# Designing a minibinder for a cyanobacterial MPN domain-containing protein

The target is an MPN domain-containing protein from Cyanobacteriota.

Target sequence: MLSLTPSQIEQLITQAQTCYPEECCGLLLGHNKTVREIWPTENTWTLEFSQGMPELLPPNPQAQSRHDRFAIAPTAILKAQKYARTQDLAIIGIYHSHPDHPAIPSEYDRVIAWDIYSYLILSVENQQVTTYRSWQLDGDRQFQEEPIQINS

Starting binder: SKYEKYKKRLKQLEKDFLNALNEEAKKDDPDIDESLKIFETLAKGFKDLRKELKKEGNPKFNKLINIAGYPEITSNKMIEYYKKERAKQ

Every structure and change in binding here is computed, not measured.

## G69P and I73V

Would the G69P/I73V variant bind more weakly or more strongly than the template, our best design so far? Much more weakly, by prediction, so both mutations are dropped. In binder helix 3, Gly69 only grazes target Gly52, while proline reaches target Met53, Leu56 and Val111. Val73 keeps target Phe49 but trades Glu48 for Gln51 and Met53. Proline may strain the helix enough to outweigh its new contacts.

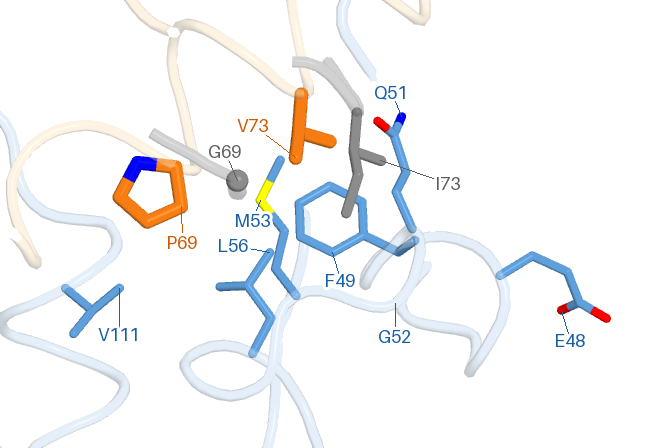
G69P and I73V near target Phe49, Met53 and Val111, with old side chains gray, new ones orange and target residues blue. Throughout, dashed lines are the polar contacts of just the one model drawn; only those that persist from model to model count as bonds in the text.

## Y70V and M78Y

If Y70V and M78Y were made, would binding suffer? Yes, severely, the prediction suggests, and the template stays. Binder Tyr70 normally lies against the target's hydrophobic Phe49, Met53 and Ile112, and binder Met78 against Pro74 and Leu78. The variant cannot be placed reliably, but shrinking one side chain and enlarging the other may spoil the fit.

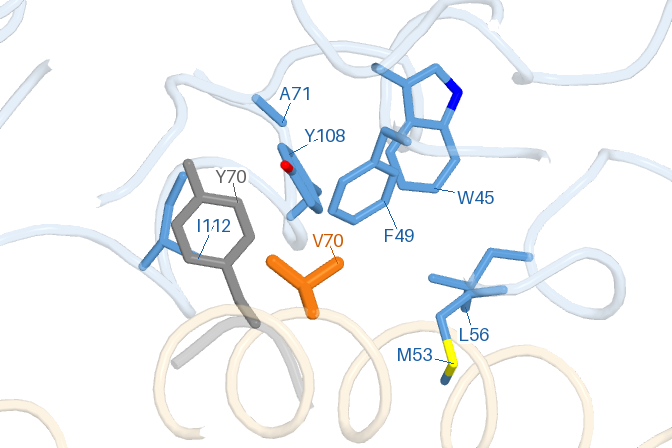
Y70V with target Phe49, Met53 and Ile112.

## K26D and N62K

After K26D and N62K, does the binder hold on more or less avidly? Less avidly, the model indicates, so neither is kept. In helix 1, Asp26 turns a like-charge encounter with target Arg85 into a salt bridge. In helix 3, however, Lys62 loses asparagine's contact with target Glu55. One attractive charge pair does not guarantee an overall gain.

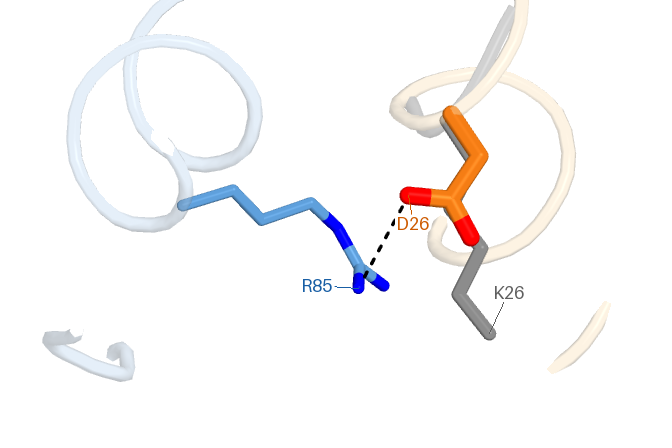
K26D beside target Arg85.

## E14V and Y81E

Would you expect E14V and Y81E to destabilise the complex? Yes, it is predicted to be greatly destabilised, and both are discarded. The template's Glu14 touches target Trp114 and forms a salt bridge with Arg141, while its Tyr81 rests on target Thr75. Valine cannot make that bridge, though without a dependable pose the cause remains uncertain.

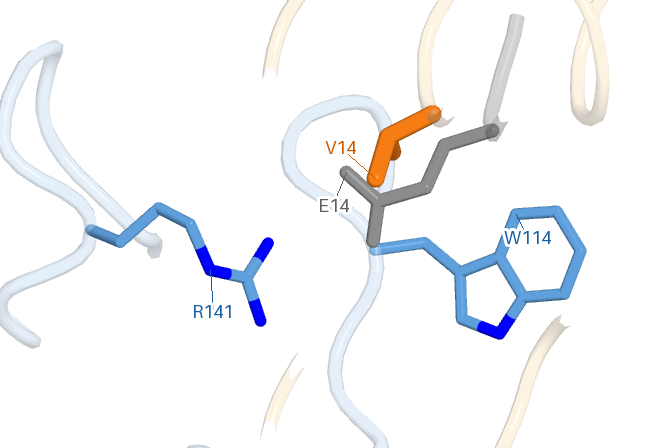
E14V with target Trp114 and Arg141.

## N66R and I67V

Would the N66R/I67V variant bind more weakly or more strongly? Probably neither: predicted binding is roughly equal, and the template stands. Binder Arg66 gives up target Met53 and a hydrogen bond to Glu55, gaining a salt bridge with Glu107 but approaching the like-charged Arg110. Binder Val67 keeps target Arg141 and loses Val111. Gains and losses may cancel.

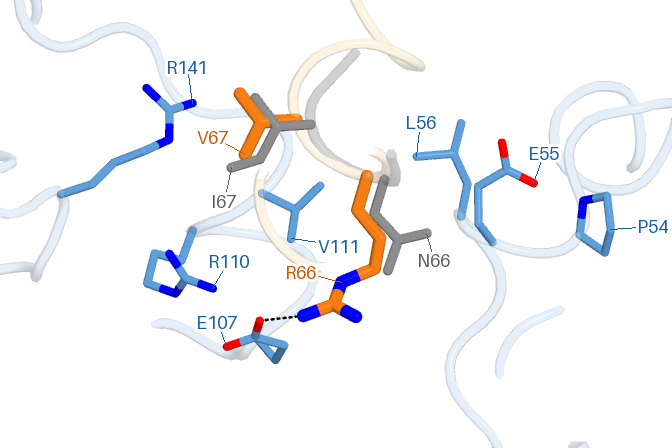
N66R and I67V among target Glu55, Glu107, Arg110, Val111 and Arg141.

## N62D, T74I and M78V

If N62D, T74I and M78V were made, would binding suffer? Yes, a large loss is predicted, and none is retained. Binder Asp62 loses contact with target Glu55, perhaps through repulsion. Ile74 adds target Phe49 to its Pro74 contact, but the shorter Val78 no longer reaches target Leu78. Binder Lys77 also loses its salt bridge with target Glu48.

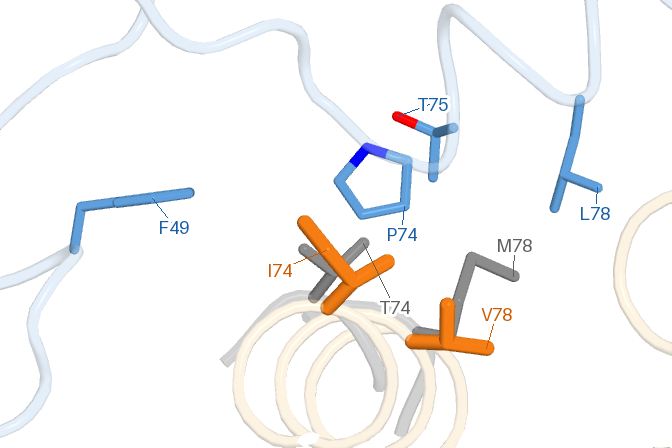
T74I and M78V near target Phe49, Pro74 and Leu78.

## L18K and M78A

After L18K and M78A, is binding more or less avid? Less avid, by prediction, so the template is unchanged. Binder Lys18 keeps target Trp114 but abandons Ile116. It pairs with target Asp115, whose bridge to binder Lys11 disappears. Binder Ala78 falls short of target Leu78. The round appears to sacrifice hydrophobic contact merely to swap salt bridges.

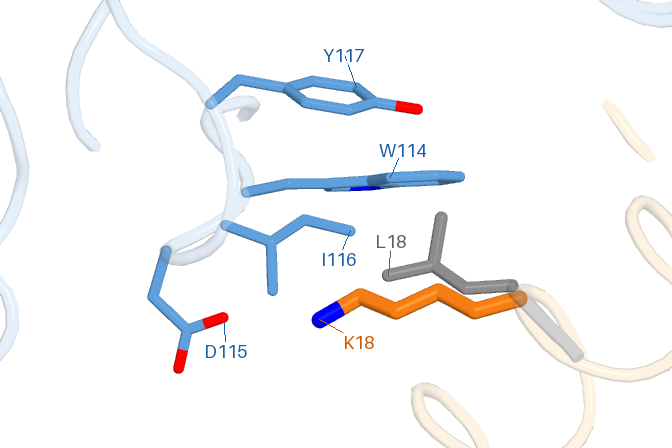
L18K with target Trp114, Asp115 and Ile116.

## E24V and A25L

Would you expect E24V and A25L to destabilise the complex? Yes, markedly in the model, and both are left behind. In helix 1, Glu24 and Ala25 touch target Leu78 and Gln81 respectively, whereas neither replacement finds a lasting partner. Leucine may be too bulky where alanine allows a close approach.

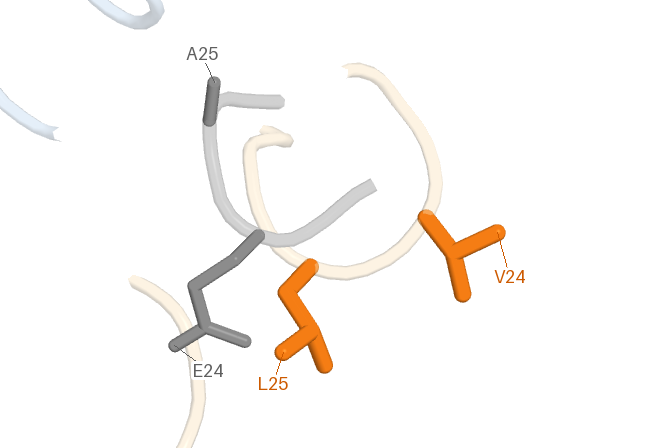
E24V and A25L, with the old binder overlaid on the new pose and no target residue near enough to draw.

## E24T, A25R and I67V

Would the E24T/A25R/I67V variant bind more weakly or more strongly? Far more weakly, the prediction says, so the template remains. Binder Thr24 only brushes the target, and Val67 again loses target Val111. Arg25 contacts target Leu78, Gln81 and Arg85 and makes a backbone hydrogen bond, but brings positive charge near Lys82 and Arg85. Bulk at position 25 is again a suspect, possibly compounded by repulsion.

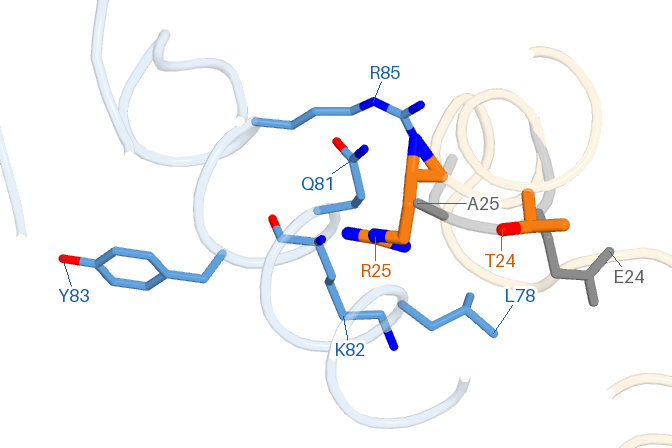
E24T and A25R near target Leu78, Gln81, Lys82 and Arg85.

## K63Y and I73V

If K63Y and I73V were made, would binding suffer? No, it is predicted to hold steady, and the template stays. Binder Tyr63 replaces lysine's charge conflict with target Arg110 by a hydrogen bond and also reaches Val111 and Arg141. The contacts do not explain why this brings no gain. Val73 preserves isoleucine's contacts, which casts more suspicion on the proline in the first round.

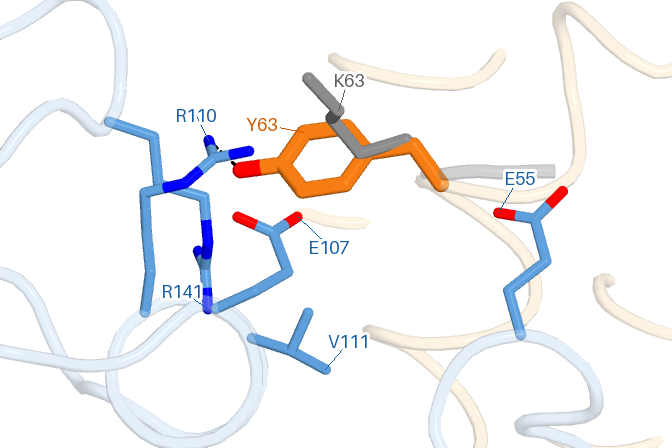
K63Y with target Arg110, Val111 and Arg141.

## E14F and Y82W

After E14F and Y82W, is binding more or less avid? Far less avid, the computation suggests, and neither is adopted. No trustworthy pose emerges. Binder Tyr82 scarcely meets target Leu78 in the template, while phenylalanine at 14 cannot bridge to target Arg141. Both rounds removing Glu14 fare badly, although neither tests it alone.

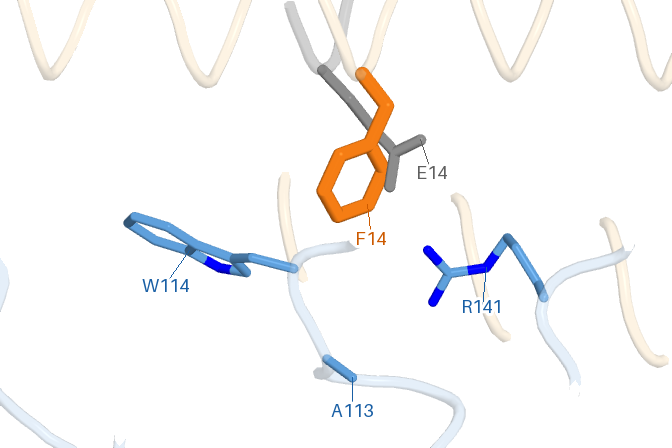
E14F with target Trp114 and Arg141.

## N66S and Y70D

Would you expect N66S and Y70D to destabilise the complex? Yes, it is predicted to be less stable, so both are set aside. Binder Ser66 loses target Met53 and the hydrogen bond to Glu55. Asp70 retains target Ile112 but not Phe49 or Met53, probably leaving that hydrophobic patch poorly covered. Binder Lys63 gains a salt bridge with target Glu107, while Lys77 loses its own with Glu48.

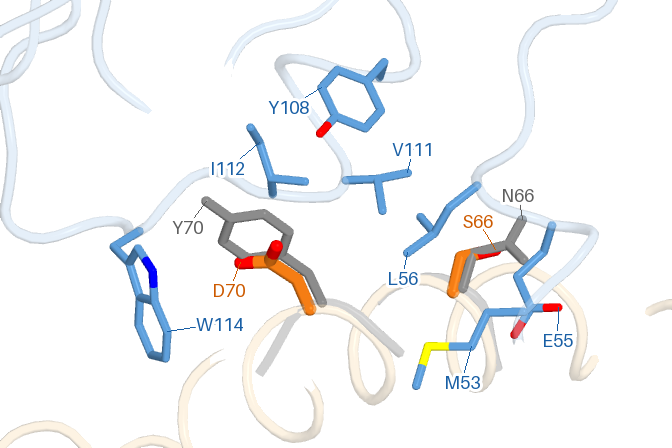
N66S and Y70D near target Met53, Glu55, Val111 and Ile112.

## L21F and Y81R

Would the L21F/Y81R variant bind more weakly or more strongly? More weakly, according to the model, and the template holds. In helix 1, Phe21 meets target Pro74 where leucine meets Leu78. Binder Arg81 still touches target Thr75, as tyrosine does. These modest shifts do not clearly explain the decline.

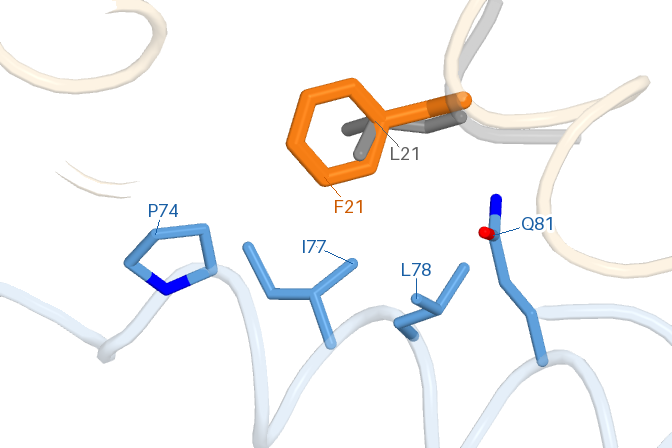
L21F among target Pro74, Ile77, Leu78 and Gln81.

## L21H and K63L

If L21H and K63L were made, would binding suffer? No, it is predicted to improve, and this variant becomes the template. Binder His21 leaves target Leu78 and only skims Pro74 and Gln81. Binder Leu63 keeps contact with target Arg110 without lysine's positive charge. Relieving repulsion may help, but Tyr63 also removes that charge without a gain in its round, so this cannot be the whole explanation.

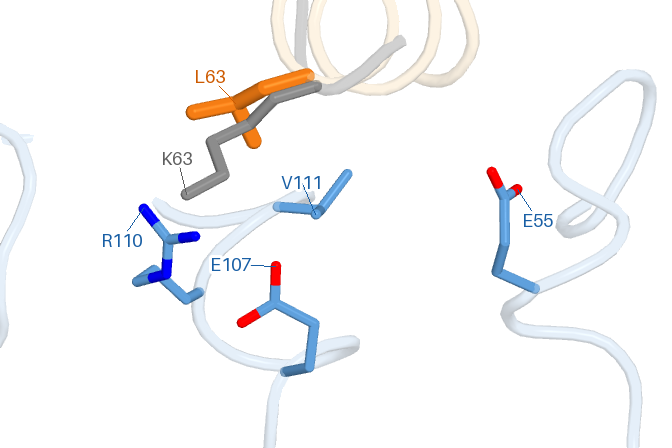
K63L with target Glu107, Arg110 and Val111.

## E24F and I67E

After E24F and I67E, does the new template bind more or less avidly? Much less avidly, by prediction, so both are rejected. Binder Phe24 loses glutamate's contact with target Leu78. Glu67 adds salt bridges with target Arg110 and Arg141, but neighbouring contacts rearrange: binder Asn62 loses a hydrogen bond to target Glu55, and Asn66 leaves Met53. The new bridges may come at the expense of overall fit.

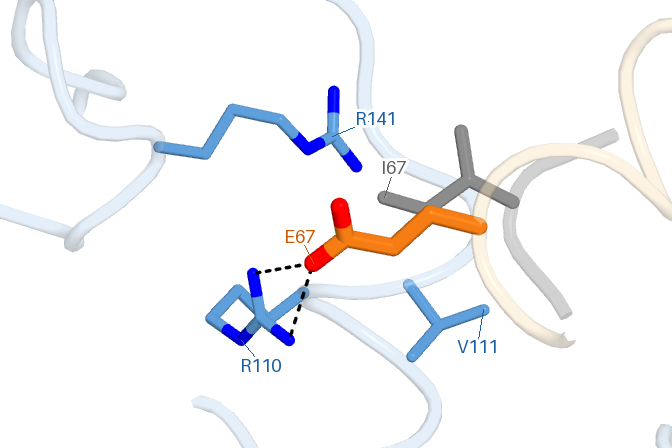
I67E with target Arg110, Val111 and Arg141.

## H21L, I67V and P71M

Would you expect H21L, I67V and P71M to destabilise the complex? No, it is predicted to be stabilised, and all three are carried forward. The restored binder Leu21 settles against target Ile77, and Val67 adds target Val111 to Arg141. Met71 rests on target Trp114, which proline only grazes, and may also suit helix 3 better. Binder Lys7 gains a salt bridge with target Asp140 and a hydrogen bond to the Gly139 backbone, while binder Phe17, Asn22 and Glu24 lose contacts. No single mutation can claim the gain.

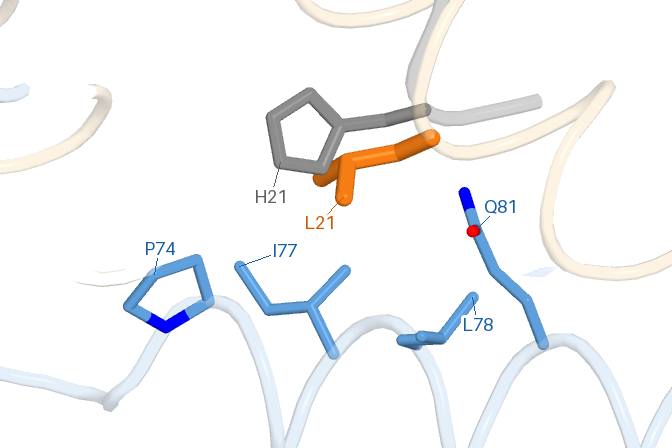
H21L among target Pro74, Ile77, Leu78 and Gln81.

## What the target wants

This last variant is the best overall. It differs from the start by K63L, I67V and P71M, and is predicted to bind more strongly through a confidently modelled interface.

Final binder: SKYEKYKKRLKQLEKDFLNALNEEAKKDDPDIDESLKIFETLAKGFKDLRKELKKEGNPKFNLLINVAGYMEITSNKMIEYYKKERAKQ

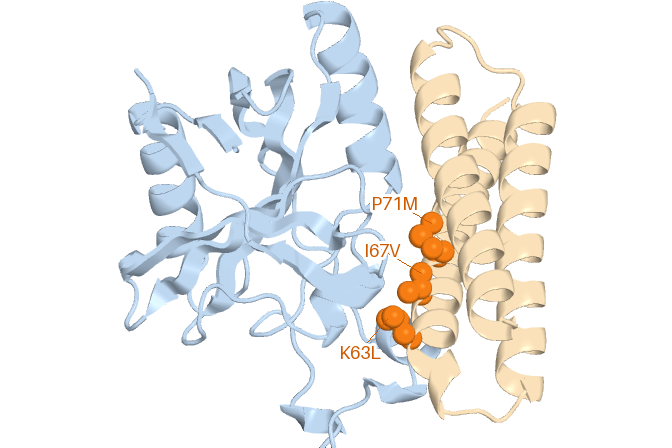
The final complex, with the target pale blue, the binder pale orange and side chains that differ from the start as orange spheres.

Because mutations come in groups, preferences at individual positions are inferences. The predictions favor a largely hydrophobic face across binder helices 1 and 3. Aromatic Tyr70 covers target Phe49, Met53 and Ile112. Leu18 and Met71 meet target Trp114, Leu21 meets Ile77, and the long Met78 reaches Pro74 and Thr75, with Tyr81 alongside. Uncharged Leu63 and Val67 suit the area around target Arg110, Val111 and Arg141.

Around this face, the predictions favor keeping complementary charges: binder Lys7, Lys11, Glu14 and Lys77 pair with target Asp140, Asp115, Arg141 and Glu48 respectively. They also favor a small residue at binder position 25 and neutral asparagine at 62.

They argue against proline at 69, shrinking Tyr70 or Met78, and replacing Glu14 or Glu24, although the last no longer rests against the target in the final model. Above all, they discourage trading hydrophobic contact for an extra salt bridge.